# Substitutions in a minibinder against a predicted N-formylglutamate amidohydrolase

The target was a predicted N-formylglutamate amidohydrolase from Pseudomonadota, possibly a single domain of that protein.

Target sequence: MVLSDDDAVNVRVSRGEAGSAIVLVCEHASAHIPAALNDLGATPEALRSHVAWDPGAMAVAEHLSQALDAVLVSATVSRLVYDCNRPPTAPDAMPARSEAYELPGNRDLSDAARQARVARYYTPFRDRLAAEVARRSEAIVITVHSFTPVFHGVVRDVEIGILHDSDSRLADAMLQVAGGHDVRRNVPYGPEDGVTHTLREHAIRHGHLNVMIEVRNDLIADAASQAAMAQTLTGWISRALESLGVAACRA

The site was made mostly of loops. It took in the target's T148–V155 stretch and nearby D157, the E99–Y101 loop, helical E45, and the region from R216 to S225. The binder was a 65-residue minibinder that faced this surface with two helices and their connecting loop.

Starting design: SDDEDDREYARQLAQMTQQFNRQYQELLARNPGNGRDARRARRQFLAQIRKAMEDFQRRYRERRR

All structures and binding effects here were computed, and no binder was made or measured. Each variant was built on, and compared with, the best design up to that point, called the working design.

## 1. Q57K

Binder Q57, in helix 2, hydrogen-bonded to the backbone of target G153. Relative to the starting design, Q57K was predicted to favor complex formation.

K57 made the same bond. A charged amine may be a better partner for a backbone carbonyl than a neutral amide, although the contacts themselves showed no difference. Q57K was carried forward.

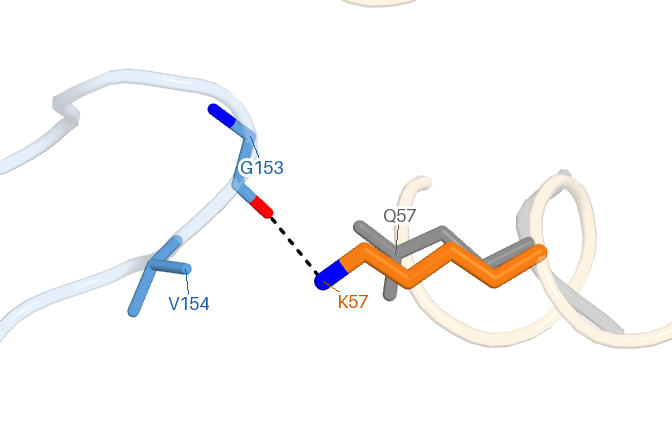
Q57K beside target G153 and V154, with the old side chain in gray, the new one in orange and target residues in blue. Only one of the repeated predictions is pictured each time, with dashes for its possible hydrogen bonds; the description keeps to bonds found in a majority of the models.

## 2. L28M, G33E, N34I

Binder L28, in helix 1, rested against target D218. In the connecting loop, the G33 backbone hydrogen-bonded to target D222 and N34 to target S225. With all three substituted, predicted affinity fell far below that of the working design.

No reliable bound structure emerged. Isoleucine cannot make asparagine's side-chain hydrogen bonds, and glutamate could have stiffened the loop or repelled D222, but the individual effects could not be separated. The variant was dropped.

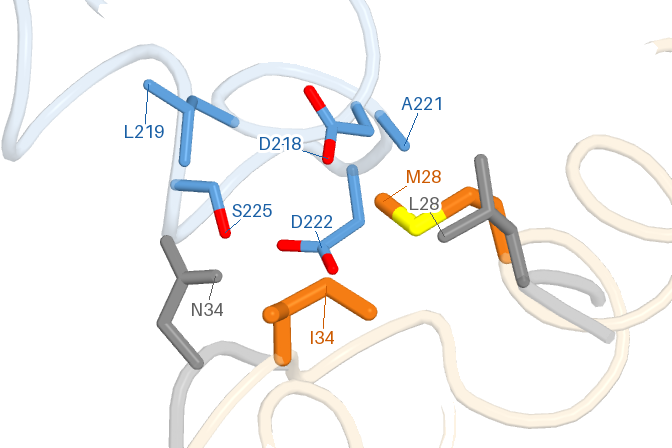
N34I and L28M, superposed on the working design's pose, with target D218, L219, D222 and S225.

## 3. T17S

Binder T17, in helix 1, lay against target V150 and F151 and hydrogen-bonded to the G153 backbone. The modelled interface after T17S was plausibly as stable as before.

S17 kept the V150 and G153 contacts, lost F151 and added a bond to the H152 backbone. Binder Q18 also lost its bond to target Y101. The gains and losses may have cancelled, with the hydroxyl mattering more than the methyl. T17 stayed.

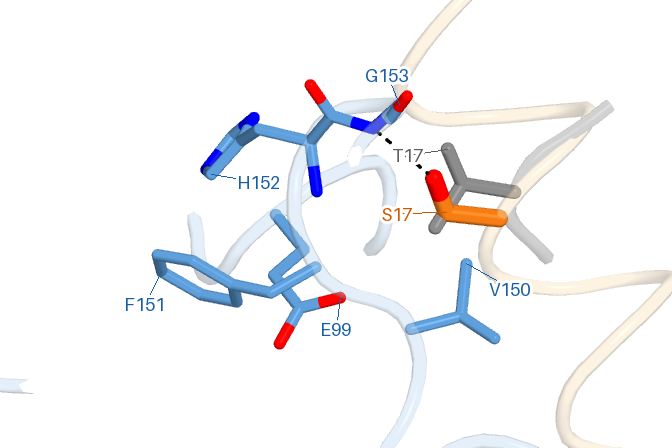
T17S with target V150, F151, H152 and G153.

## 4. L13Y

Binder L13, in helix 1, touched target G153. Compared with the working design, L13Y was predicted to disfavor complex formation.

Y13 contacted H152 and G153 and hydrogen-bonded to the H152 backbone. However, binder T17 traded its contacts with target V150 and F151 for packing against G153, and binder Q18 lost its bond to target Y101. The larger ring probably shifted helix 1 at a cost the new bond did not repay. L13 was retained.

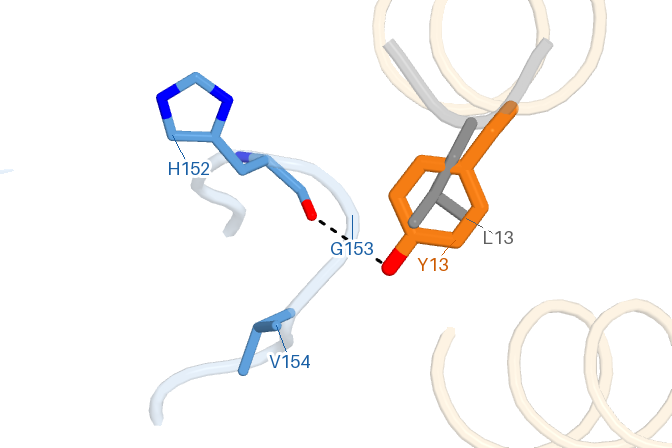
L13Y with target H152, G153 and V154.

## 5. F20S

Binder F20, in helix 1, had no consistent contact with the target. The F20S variant showed higher predicted affinity than the working design.

S20 only grazed target V150, which hardly explained the gain. Removing the bulky ring may have let the helices settle more comfortably around that residue. F20S joined the working design.

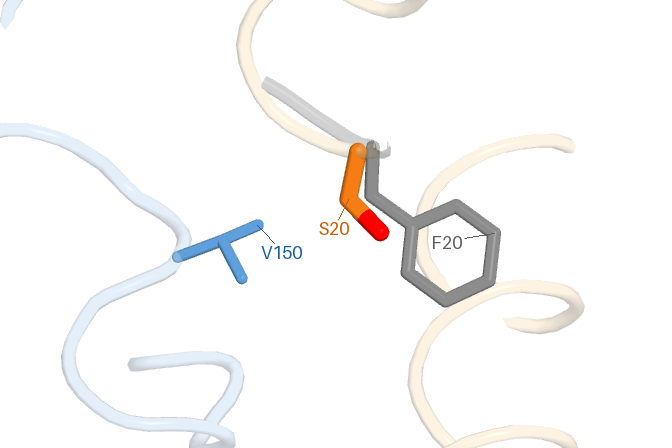
F20S with target V150.

## 6. Q18L

Binder Q18, in helix 1, sat against target A100 and Y101 and hydrogen-bonded to Y101. After Q18L, the computed interface looked about as stable as before.

L18 touched only Y101. Elsewhere, binder N34 bonded to the target's L219 backbone and binder R42 formed a salt bridge with target D218. The bond to Y101 seemed dispensable, perhaps because leucine could still lie against the ring. Q18 was kept.

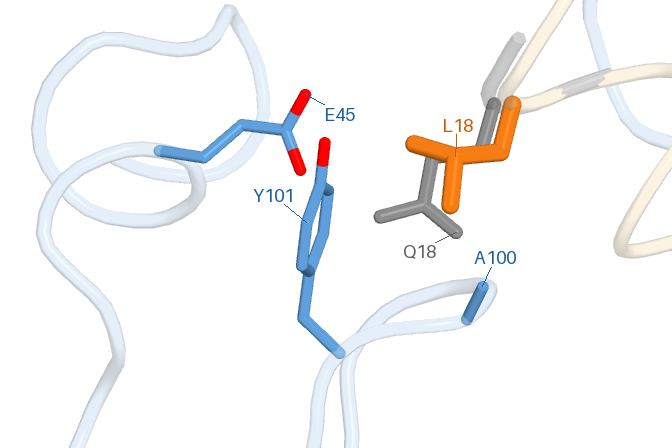
Q18L with target E45, A100 and Y101.

## 7. I49W

Binder I49, in helix 2, nestled against target V150 and V155. In the model, I49W made complex formation less favorable.

W49 left V150 and only brushed V155, while binder M53 moved onto V150 and binder N34 bonded to the target's L219 backbone. The two valines apparently suited a compact aliphatic partner better than a broad, rigid indole. The working design kept I49.

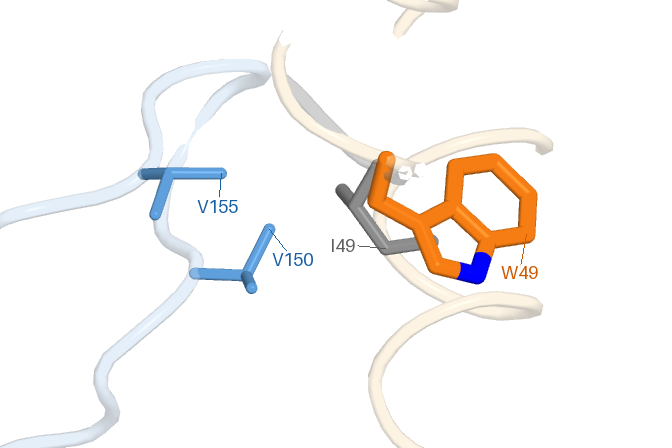
I49W with target V150 and V155.

## 8. R50E

Binder R50, in helix 2, lay along target V155 and formed a salt bridge with D157. With R50E, predicted affinity roughly matched that of the working design.

E50 lost the bridge but still touched V155. Binder R42 paired with target D218, and binder N34 engaged target L219. Tolerance of a charge reversal suggested that the D157 bridge contributed little, or that the other contacts made up for it. R50 stayed.

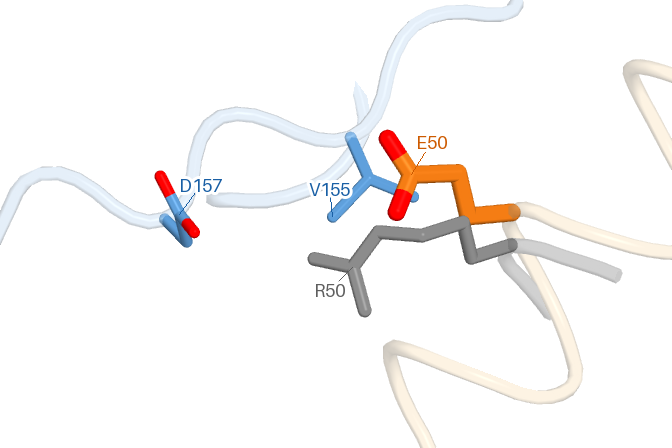
R50E with target V155 and D157.

## 9. N21F

Binder N21, in helix 1, hydrogen-bonded to target T148 and the V150 backbone. The modelled interface after N21F was plausibly less stable.

F21 made neither bond and instead leaned on target S49 and H50. Binder Q18 lost its bond to target Y101, and small gains at binder N34, R42 and L46 did not compensate. A phenyl ring probably left the target's polar groups here without a partner. N21 was retained.

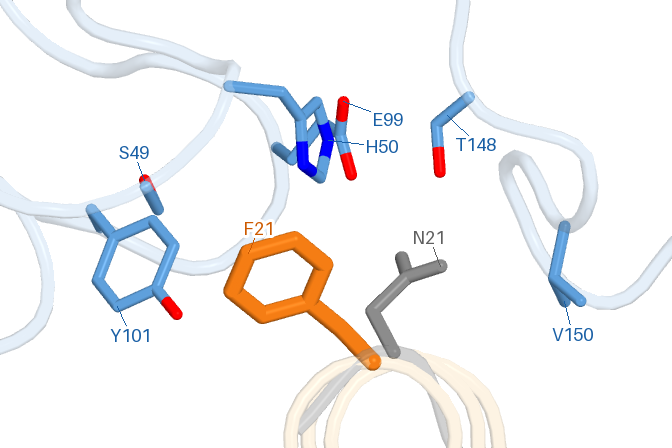
N21F with target S49, H50, T148 and V150.

## 10. Q25T, L28Y, R42E

In helix 1, binder Q25 grazed target N217 and L28 rested on target D218, which R42 in helix 2 also brushed. Together, the three substitutions were predicted to strongly disfavor complex formation.

The variant could not be placed on the target with confidence. Glutamate near D218 could have been repelled, and tyrosine could have crowded the same residue, but neither was tried alone. None of the three was kept.

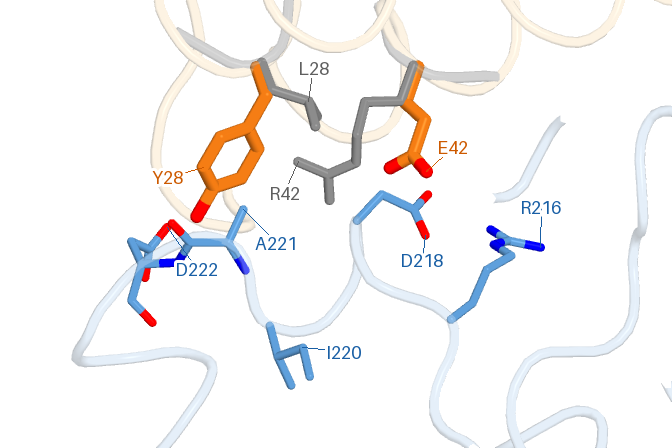
L28Y and R42E, superposed on the working design's pose, with target R216, D218 and D222.

## 11. Q25A

Binder Q25 had only its marginal contact with target N217. The Q25A variant was about level with the working design in predicted affinity.

A25 had no persistent contact with the target. The glutamine apparently added little at this edge of the interface, and alanine sits well in a helix. The working design was unchanged.

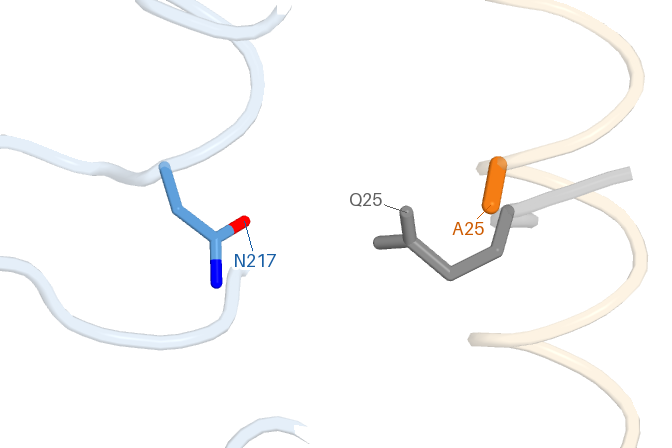
Q25A with target N217.

## 12. L28I, L46M, R50L

Binder L28 touched target D218. In helix 2, L46 and R50 both lay against target V155, with R50 also bridging to D157. The computed interface after these substitutions was plausibly as stable as before.

I28 stayed on D218, M46 spread across P149, V155 and D157, and L50 kept V155 without the salt bridge. Binder N34 engaged target L219, and binder R42 bonded to the target's D218 backbone. As with R50E, losing the bridge carried no evident net cost, although offsetting effects were possible. The variant was not adopted.

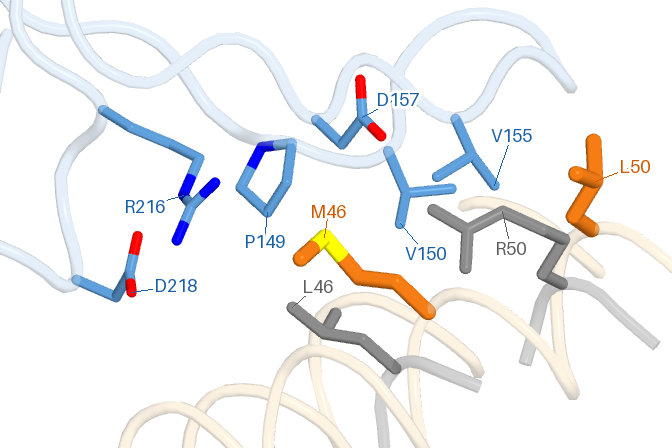
L46M and R50L with target P149, V150, V155 and D157.

## 13. G33F, L46F, M53V

The backbone of binder G33 bonded to target D222, while in helix 2, L46 touched target V155 and M53 covered target G153. Relative to the working design, this combination was predicted to make complex formation far less favorable.

No dependable complex was obtained. Phenylalanine could have strained the loop at 33 or crowded V155 at 46, and valine is shorter and less suited to a helix than methionine. G33 had also been replaced in variant 2, which made it a suspect without isolating it. All three were discarded.

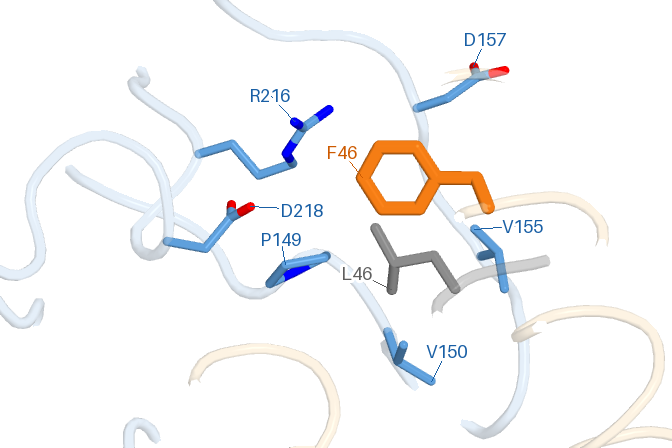
L46F with target P149, V150, V155 and D157.

## 14. L28K, N34S, R50V

Binder L28 contacted target D218, N34 bonded to target S225, and R50 engaged target V155 and D157. With the three replaced, predicted affinity dropped sharply.

The bound arrangement was too uncertain to read contacts from. Position 50 had already accepted glutamate and, in combination, leucine, so loss of its salt bridge was an unlikely explanation. L28K and N34S were plausible causes, though valine's branched shape could not be excluded. The variant was set aside.

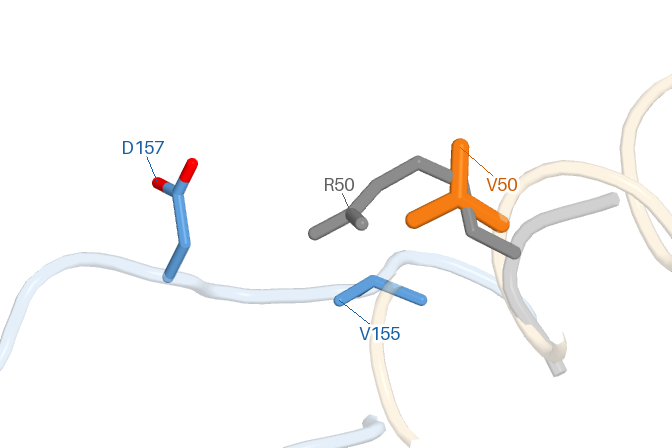
R50V with target V155 and D157.

## 15. Y24F

Binder Y24, in helix 1, lay against target P149 and D218 and hydrogen-bonded to D218. The modelled interface after Y24F was plausibly more stable.

F24 kept the packing without the bond. Binder R42 settled against target D218 and binder N34 engaged target L219, though similar shifts had appeared in variants that brought no gain. The ring seemed to be the useful part, and the hydroxyl may have cost more to desolvate than its bond returned. Y24F was carried forward.

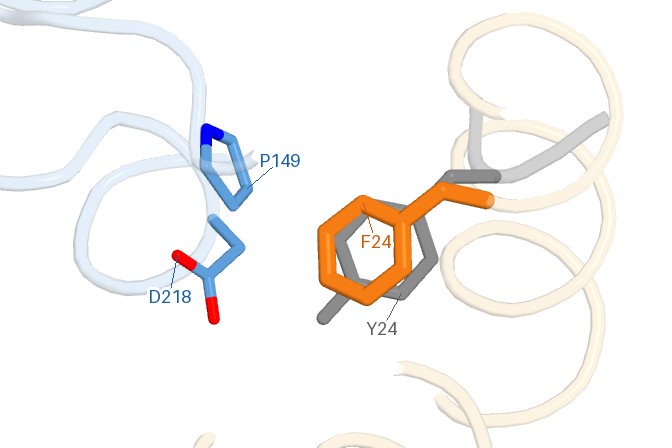
Y24F with target P149 and D218.

## 16. M53L

Binder M53 covered target G153. M53L was predicted to leave complex formation essentially unaffected.

L53 made the same contact. Glycine leaves its backbone exposed, and either nonpolar side chain seemed able to lie over it. M53 stayed.

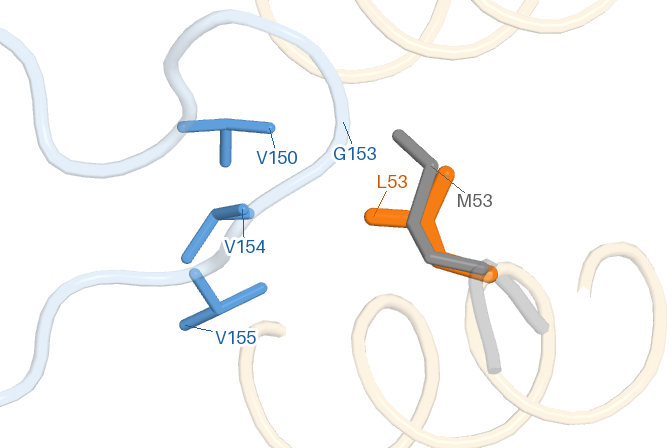
M53L with target V150, G153 and V155.

## 17. A14V, T17S, L28V

In helix 1, binder A14 just reached target A100, T17 contacted target V150, F151 and G153, and L28 rested on target D218. This variant's predicted affinity rose above that of the working design.

V14 reached E99, A100 and H152. S17 touched V150 and bonded to the H152 and G153 backbones, and V28 stayed on D218. Binder S20 and N21 closed onto target V150, while binder N34 lost its bond to target S225 and binder R42 its packing against D218.

Fuller packing by V14 was an attractive explanation, since T17S had been neutral in an earlier background, but the gain could only be assigned to the set. All three entered the working design.

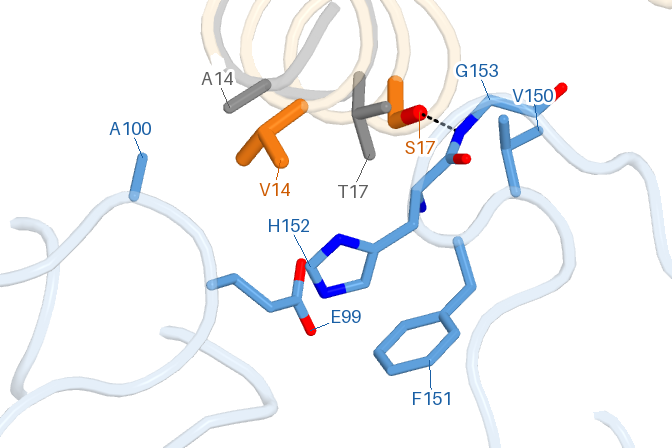
T17S and A14V with target E99, A100, V150, H152 and G153.

## 18. Q18L, F24H, R42M

Binder Q18 touched and bonded to target Y101, F24 lay against target P149 and D218, and R42 formed a salt bridge with D218. After these substitutions, the computed interface was plausibly less stable.

L18 contacted E99, A100 and Y101, H24 kept the ring's partners, and M42 touched D218 without a bridge. Q18L alone had been neutral earlier, so the more polar ring at 24 or the lost charge at 42 seemed likelier causes. The variant was not kept.

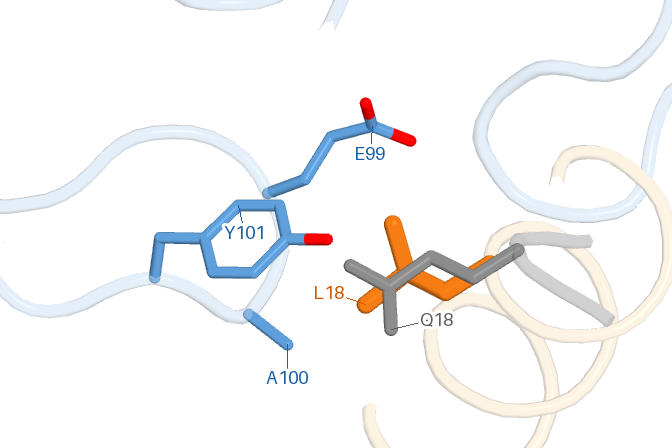
Q18L with target E99, A100 and Y101.

## The final design and what the target wants

The best design was variant 17, carrying A14V, T17S, F20S, Y24F, L28V and Q57K. Its interface was modelled with confidence, and it was predicted to bind far better than the starting design.

Final design: SDDEDDREYARQLVQMSQQSNRQFQELVARNPGNGRDARRARRQFLAQIRKAMEDFKRRYRERRR

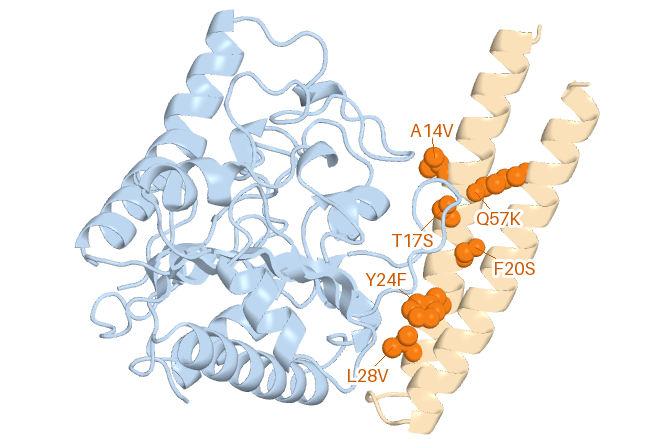
The final complex, with the target in pale blue, the binder in pale orange and side chains that differ from the start as orange spheres.

The predictions favored a close fit around the target's T148–V155 loop. Its polar groups were met by a small hydroxyl side chain at binder position 17, asparagine at 21 and lysine at 57. Aliphatic side chains at 13, 46, 49 and 53 covered G153 and the patch formed by P149, V150 and V155. Serine was preferred to phenylalanine at 20, and valine at 14 reached the target's E99 and A100 as part of a favorable set.

Near target P149 and D218, the predictions favored phenylalanine at binder position 24 and accepted leucine, isoleucine or valine at 28. Binder R42, G33 and N34 looked worth preserving, although they were only changed in combinations. Positions 18, 25 and 50 were more permissive. In the final model, binder R22 paired with target E45, and R39 with target E159, G180 and H181, but neither arginine was varied.

The clearest things to avoid were aromatic rings at binder positions 13, 21 and 49, and combined changes involving the connecting loop or placing a long or bulky side chain at 28. An extra hydrogen bond was no guarantee of better predicted binding: L13Y made a new one and fared worse, while Y24F gave one up and fared better.